Recognition of a helical face on a UPF0223 family protein

A glutamate projects from a helix of the target, a UPF0223 family protein from Bacillaceae, right beside a stretch of hydrophobic side chains. The binder facing it is an antibody Fv. All structures and effects on binding described here are computed predictions, not measurements.

Target: MSDQVYFPISQNWSTEEVIDVVQFFEVVHQAYMKGASREEIMSAYRAFQQVVPSKSEEKQHFKEYEKQSGEIPFYVVRNAKQAKAGAIIRMN

Starting Fv: VH: EVQLLESGGGLVQPGGSLRLSCAASGFTFNNLFTSWVRQAPGKGLEWVSTIIIFFNENYDAESVKGRFTISRDNSKNTLYLQMNSLRAEDTAVYYCAKLIFFPLSRDDEDGFSPWGQGTLVTVSS VL: QSALTQPRSVSGSPGQSVTISCTGTRSVPIKYNYISWYQQHPGKAPKVIIYDVSKRFSGVPDRFSGSKSGNTASLTISGLQAEDEADYYCSALENMKTLFGGGTKVTVL

The predicted pose of the binder on its target:
């Protein structure tokens, strides 16, 4: 059986839009590894929101990412929003 | 130590099939861009296919589209390339690699753009 | 056949500089700054030396530099050394496809 991870990427996304989405999830991953600054997280999240402005679509993408990685993007963004300027967000 | 190890290459006749594997050790396939890249004997690098773990779409080179399928088994920390309808021009060393084109959000990624050592696929009568 | 055009070979004496060009084709021009360079010694897998046009990967000597102007990216090796003798490939990410140049053999005289 195939063990492929699949949830929709929009067929209308430009290369830059795909990369913005990918980079947000890479920043989420970094928060779970070595940590990521509040500014890195918020910058990547704002770029992600420009590509995925719908909250229902955002939730769908966040849930699929959590299913595949065990990492929770919502908590990373929440912690960054609540942190002081310059803070490093570490999830583990 | 971070390593990628390809396997599954061999001799196959035209029209045949092979399944390549790429096992990661020293890290978990972390999420996003992992690719197969091939190199015919004495020739240059040619991109084959890329998987983005969290999306429904794989990206394939035109020369292999419809014949090759990239996939991943998270439970085995392994990437696969299913190759069907093989042709003589598919003969190459196949590398599994994590390609890098743009900065991540942190400082440089010391030693974290691994390539495997390759597995040879020969398609010949 | 290659999506990116590179010279087949360049050569230089130790201490000199060489520059390798990498040009998009008419049908697939280089549009973005998602550009990397790979070094490959004989019998070895490639390794990345430059990404994002001009950023050196960790551990790469500063004699390697990259640039881009319009449809052409360039890799320059200054202070050429014997161990720089290898094949060099440019790569670009365009339309979610990974492009490679045909490779350039650098010979150190």
């Amino acid at each position: 059986m195939s063990d492929q991870v699949y949830f929709p990427i929009s067929q209308n996304w430009s290369t830059e839009e795909v990369i913005d989405v990918v980079q947000f999830f890479e920043v989420v991953h970094q928060a779970y590894m070595k940590g990521a600054s509040r500014e890195e997280i918020m910058s990547a999240y704002r770029a992600f929101q420009q590509v995925v402005p719908s909250k229902s679509e955002e939730k769908q993408h966040f849930k699929e990412y959590e299913k595949q990685s065990g990492e929770i993007p919502f908590y990373v963004v929440r912690n960054a929003k609540q942190a002081k300027a310059g803070a490093i967000i570490r999830m583990n | 130590e971070v390593q990628l190890l390809e396997s599954g290459g061999g001799l196959v006749q035209p029209g045949g099939s092979l399944r390549l594997s790429c096992a990661a050790s020293g890290f978990t396939f972390n999420n996003l861009f992992t690719s197969w890249v091939r190199q015919a004997p004495g020739k240059g690098l040619e991109w084959v296919s890329t998987i983005i773990i969290f999306f429904n779409e794989n990206y394939d080179a035109e020369s292999v589209k419809g014949r090759f399928t990239i996939s991943r088994d998270n439970s085995k920390n392994t990437l696969y390339l299913q190759m069907n309808s093989l042709r003589a021009e598919d003969t190459a060393v196949y590398y599994c690699a994590k390609l890098i084109f743009f900065p991540l959000s942190r400082d440089d990624e010391d030693g974290f753009s691994p390539w495997g050592q390759g597995t040879l696929v020969t398609v010949s009568s | 056949q290659s999506a990116l055009t590179q010279p087949r070979s360049v050569s230089g004496s130790p201490g000199q500089s060489v520059t390798i060009s990498c040009t998009g084709t008419r049908s697939v021009p280089i549009k973005y700054n998602y550009i990397s360079w790979y070094q490959q010694h004989p019998g070895k897998a490639p390794k990345v030396i430059i990404y994002d046009v001009s950023k050196r990967f960790s551990g790469v000597p500063d004699r390697f530099s990259g640039s881009k102007s319009g449809n052409t990216a360039s890799l320059t090796i200054s202070g050429l050394q014997a161990e720089d003798e290898a094949d060099y490939y440019c790569s670009a990410l365009e339309n979610m496809k990974t492009l490679f140049g045909g490779g350039t053999k650098v010979t150190v005289l």

Numbering is sequential along each chain. Binder residues are marked VH or VL, and unmarked residues belong to the target. The glutamate is E26, and its hydrophobic neighbors include I19, V22 and F25. Each trial modifies the incumbent, the best design so far, and is compared with it.

Trial 1. VH N31I/VL T98W replaces polar residues in CDR-H1 and CDR-L3, neither in steady contact with the target. The result is a large predicted gain, and this design becomes the incumbent. The new side chains make no steady contact either, but VH F33 now reaches I19, VH F54 meets F25, and VH F102 meets V22. The pair may act indirectly, settling the loops against the hydrophobic stretch.

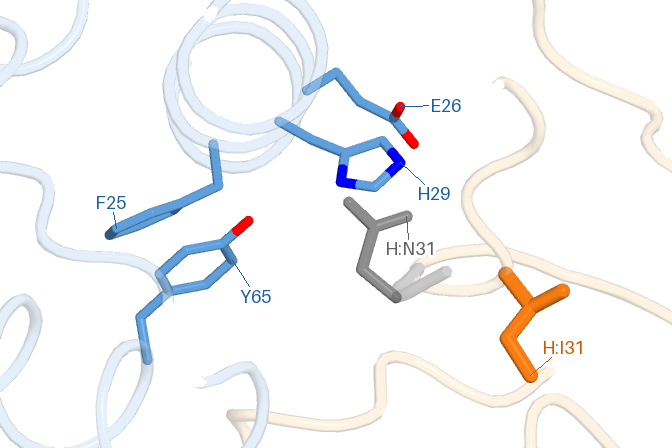
VH N31I is shown with F25, E26, H29 and Y65, with the old side chain gray, the new one orange and target residues blue. These views use one predicted model apiece and draw its polar contacts as dashes; the text counts only contacts that most of the models share.

Trial 2. VH S105P/R106Y alters CDR-H3, where the serine lies against E26 and the arginine touches Q30, hydrogen-bonds to the G35 backbone and forms a salt bridge with E40. The variant scores below the incumbent. Proline contacts V27 and Q30, tyrosine keeps only Q30, and VH F102 leaves V22 and E26. Losing the charge pair is a plausible cost, though proline may also distort the loop.

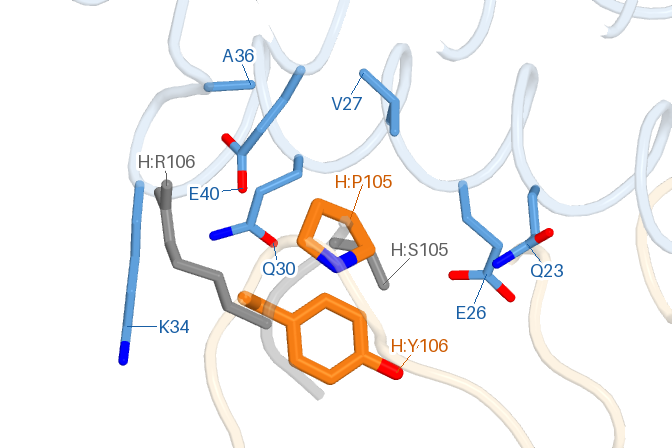
VH S105P/R106Y is shown with E26, V27, Q30 and E40.

Trial 3. VH F33R/VL N95S changes a CDR-H1 ring resting on I19 and V22, and a CDR-L3 residue whose backbone bonds to T15. The calculation disfavors the pair. Serine preserves the backbone bond, while arginine trades the hydrophobic contacts for a salt bridge with E26. An exposed ion pair probably repays too little for uncovering nonpolar surface.

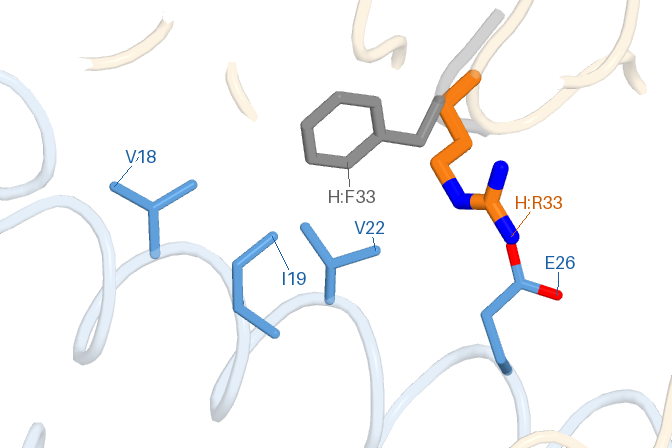
VH F33R is shown with V18, I19, V22 and E26.

Trial 4. VH I52H/VL M96N replaces a CDR-H2 isoleucine that grazes I9, V18 and V22, and a CDR-L3 methionine that covers T15 and V18 and bonds to T15 through its backbone. A large predicted loss follows. The Fv docks differently, with histidine on T15 and asparagine touching S14 and hydrogen-bonding to T15 and E16. Polar groups seem poor substitutes for the nonpolar cover around V18.

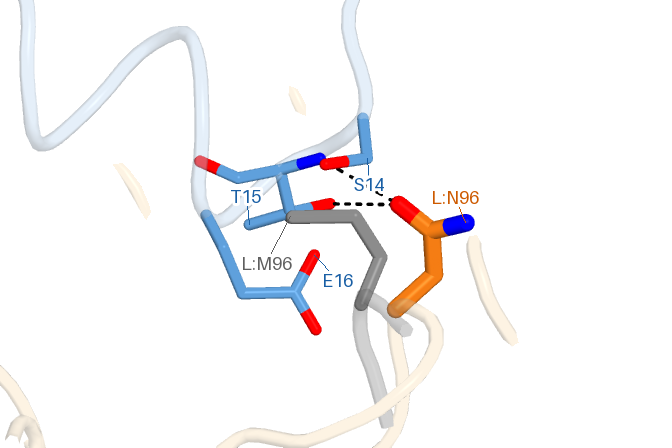
VL M96N is shown with S14, T15 and E16, the old binder overlaid on the new pose.

Trial 5. VH F27Y/VL Y34R changes a CDR-H1 residue with no steady contact and a CDR-L1 tyrosine spanning T15, E16 and I19. This is predicted to weaken binding. The new tyrosine reaches H29. Arginine pairs with E16 and retains I19, but both it and VL Y32 lose T15. The broad ring may suit this surface better than a complementary charge does.

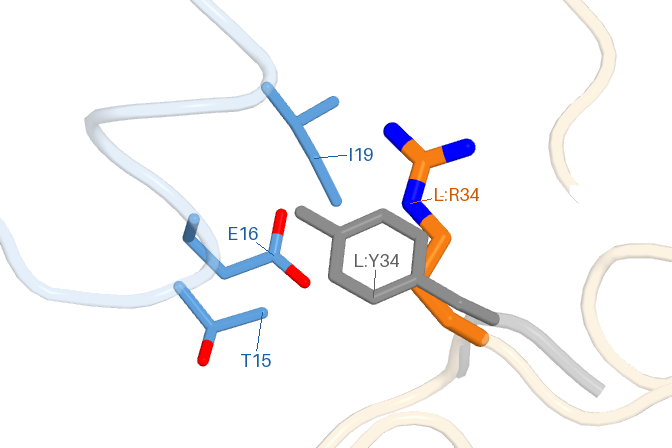
VL Y34R is shown with T15, E16 and I19.

Trial 6. VH D110Y/VL Y34D replaces a CDR-H3 aspartate lacking steady contact and the same tyrosine over T15, E16 and I19. The variant scores far below the incumbent. No reliable binding geometry emerges, so contacts cannot explain the result. Removing the ring and placing an acid near E16 is a likely penalty, although the VH mutation may contribute.

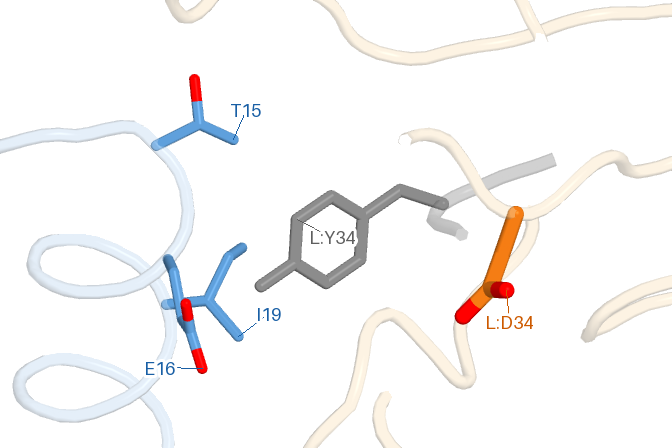
VL Y34D is shown with T15, E16 and I19.

Trial 7. VH Y59D/R106Y exchanges a CDR-H2 tyrosine that brushes I9 and the arginine engaging Q30, G35 and E40. The combination is predicted to be damaging. Neither replacement holds a steady contact, and VH F55 loses V21. The arginine's missing polar interactions are again a possible cause.

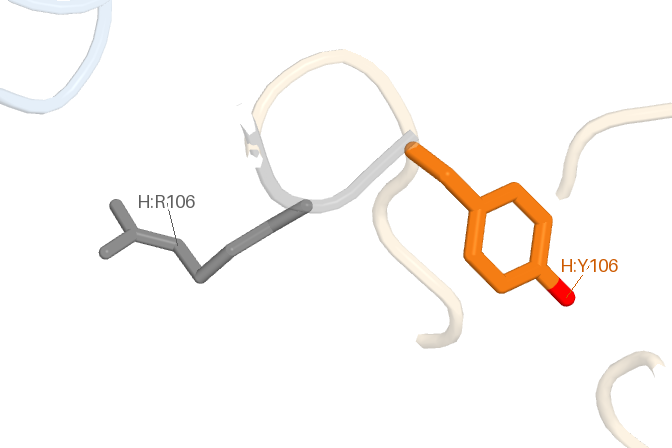
VH R106Y is shown with the old binder overlaid on the new pose and no target residue close enough to draw.

Trial 8. VH L32E/VL Y32G changes a CDR-H1 leucine lightly touching F25 and E26, and a CDR-L1 tyrosine lying on T15 and E16. The outcome is a predicted loss. Glycine makes no steady contact, and the new glutamate just reaches E26. Despite some gains elsewhere, VH F33 leaves I19 and VH F102 leaves V22 and E26. Repulsion between the glutamates may disturb the central packing.

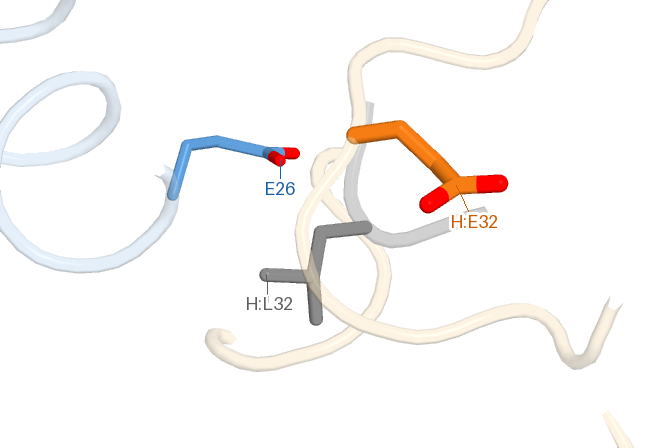
VH L32E is shown with E26, the old binder overlaid on the new pose.

Trial 9. VH S105D/R106L revisits the serine beside E26 and the arginine paired with E40. It scores below the incumbent. Aspartate brings negative charge close to E26, leucine offers only a backbone bond to Q30, and VH F102 slips off V22 and E26. Making the loop more negative probably suits this acidic region poorly.

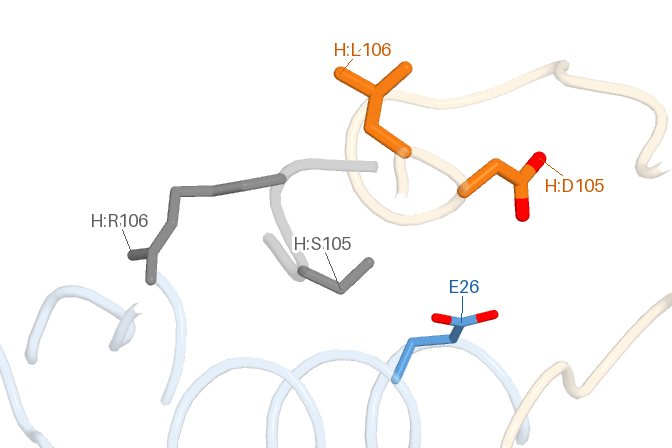
VH S105D/R106L is shown with E26, the old binder overlaid on the new pose.

Trial 10. VH L104V/VL L93M alters a CDR-H3 leucine on Q23, V27 and E40, and a CDR-L3 leucine on T15 and I19. Both together are predicted to be tolerated, and the incumbent stays. Valine touches V27, Q30 and E40, while methionine keeps its predecessor's partners, suggesting that similar nonpolar shapes suffice. The bond from VH R106 to G35 disappears, so it seems dispensable.

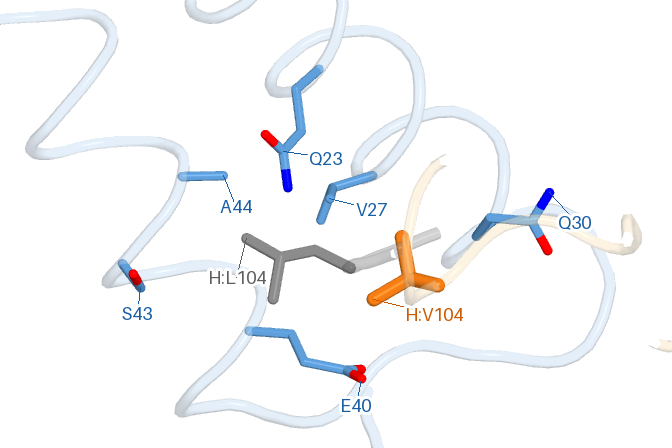
VH L104V is shown with Q23, V27, Q30 and E40.

Trial 11. VH F55L/L104Y changes a CDR-H2 ring among I9, W13, V21 and H61, and the leucine on Q23, V27 and E40. The variant scores level with the incumbent and is not kept. The new leucine retains W13 and V21, and tyrosine retains V27 and E40. Hydrophobic character may matter more than aromaticity at VH 55.

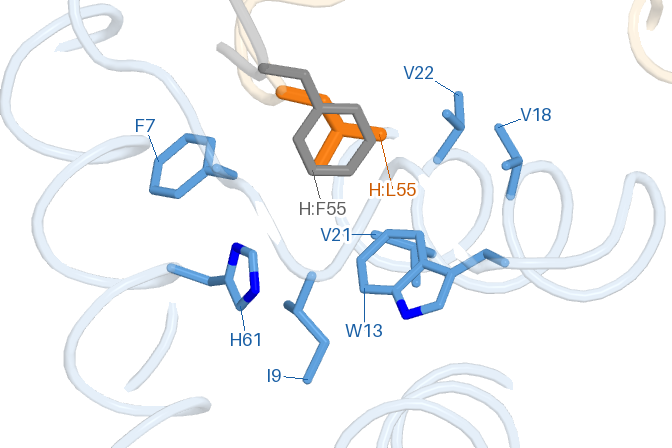
VH F55L is shown with I9, W13, V21 and H61.

Trial 12. VH F27Y/D110S changes residues in CDR-H1 and CDR-H3 that lack steady contacts. Predicted binding is essentially unchanged, and the incumbent stands. Tyrosine touches M33, while serine stays clear of the target. Tolerance here points toward VL Y34R as the main cost in trial 5.

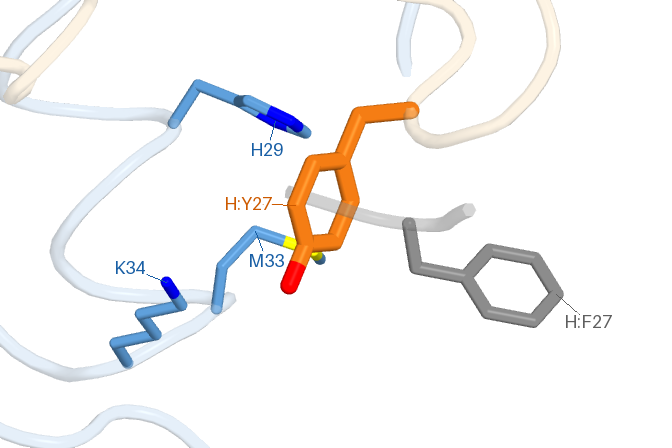
VH F27Y is shown with H29, M33 and K34.

Trial 13. VH F54Y/VL Y32T modifies a CDR-H2 ring against F25, H61 and E64, and the tyrosine on T15 and E16. The calculation is indifferent, leaving the incumbent in place. The new tyrosine keeps the packing, adds Y65, and hydrogen-bonds to H61 and, through its backbone, to Q68. Threonine makes no steady contact. Either these effects cancel or both are small.

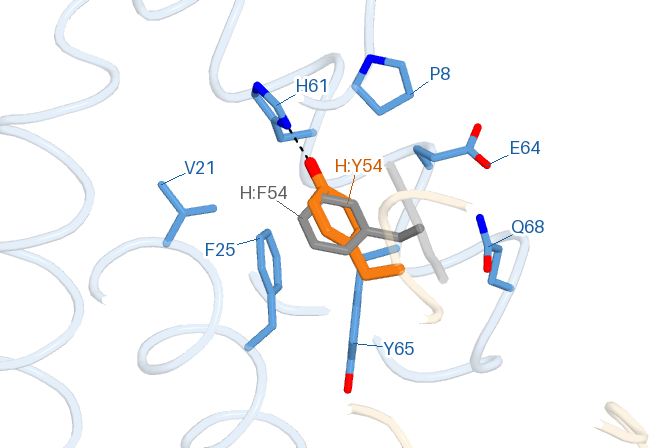
VH F54Y is shown with F25, H61, E64, Y65 and Q68.

Trial 14. VH N30S/L104T replaces a CDR-H1 asparagine against H29 and the leucine on Q23, V27 and E40. There is neither a predicted gain nor a loss, and neither mutation is retained. Serine hydrogen-bonds to E26, while threonine bonds to Q23 and keeps V27 and E40. The new bonds may merely replace bonds to water.

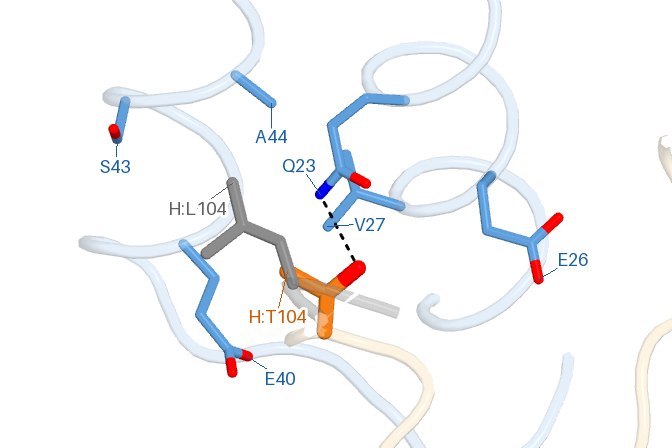
VH L104T is shown with Q23, E26, V27 and E40.

Trial 15. VH F102V/VL L93M changes the CDR-H3 ring spanning I19, V22, Q23 and E26, and the leucine on T15 and I19. The pair is disfavored by the calculation. Valine reaches only Q23. Methionine keeps its predecessor's contacts, but VL M96 loses both its packing and its backbone bond at T15. In this combination, the shrunken central contact and looser hold on T15 appear to go uncompensated.

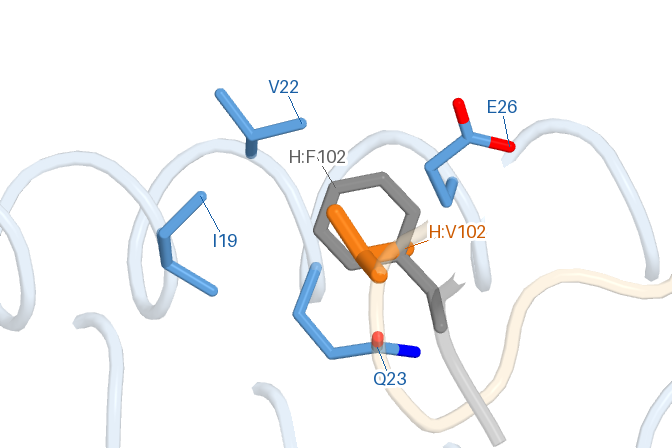
VH F102V is shown with I19, V22, Q23 and E26.

Trial 16. VH F102V/D108S replaces that same ring over I19, V22, Q23 and E26, along with a CDR-H3 aspartate lacking steady contact. This is predicted to strengthen binding, and it becomes the incumbent. The pose shifts: valine rests on E26, serine grazes K34, VH F33 leaves I19 and gains F25 and E26, and VH L32 reaches Q68. VH D107 also escapes the like charge of E26. Since valine accompanied a loss in trial 15, the benefit probably depends on the serine, perhaps through a less acidic loop that can reseat.

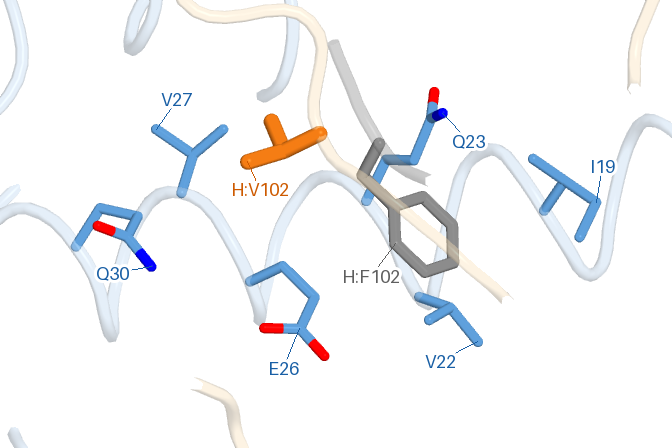
VH F102V is shown with V22, Q23, E26 and Q30.

The best design overall carries VH N31I/F102V/D108S and VL T98W. It scores far above the start, with moderate confidence in the predicted interface.

Final Fv: VH: EVQLLESGGGLVQPGGSLRLSCAASGFTFNILFTSWVRQAPGKGLEWVSTIIIFFNENYDAESVKGRFTISRDNSKNTLYLQMNSLRAEDTAVYYCAKLIFVPLSRDSEDGFSPWGQGTLVTVSS VL: QSALTQPRSVSGSPGQSVTISCTGTRSVPIKYNYISWYQQHPGKAPKVIIYDVSKRFSGVPDRFSGSKSGNTASLTISGLQAEDEADYYCSALENMKWLFGGGTKVTVL

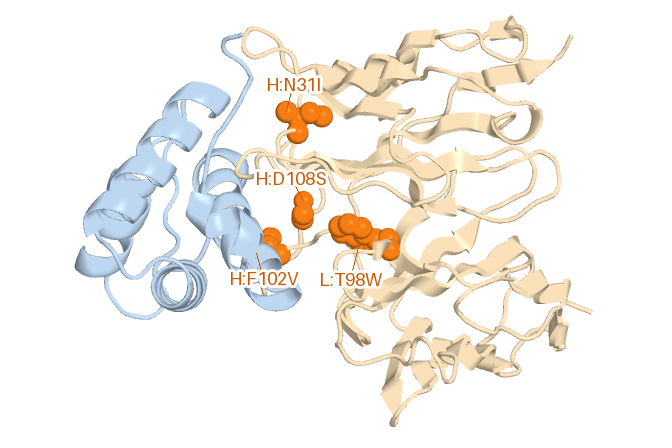
The final complex is shown with the target pale blue, the binder pale orange and side chains that differ from the start as orange spheres.

The predictions favor hydrophobic cover along V18, I19, V22 and F25, supplied in the final design by VH F33, I52, F54, F55 and I100, and VL L93 and M96. They favor an aromatic ring at VL 34 over T15 and I19, and a nonpolar side chain at VL 96, whose backbone bonds to T15. Farther along, VH K98 pairs with E26, VH S105 bonds to E40, and VH R106 bonds to the K34 and G35 backbones. Every variant lacking that arginine scores lower, although its E40 salt bridge is absent from the final pose. VH 104 accepts varied side chains, VH 55 accepts leucine, and the size preferred at VH 102 depends on context.

The calculation disfavors designs that add acids near E16 or E26, trade packed rings for salt bridges, or put polar groups around V18. Because mutations come in pairs, these preferences remain inferences about individual positions.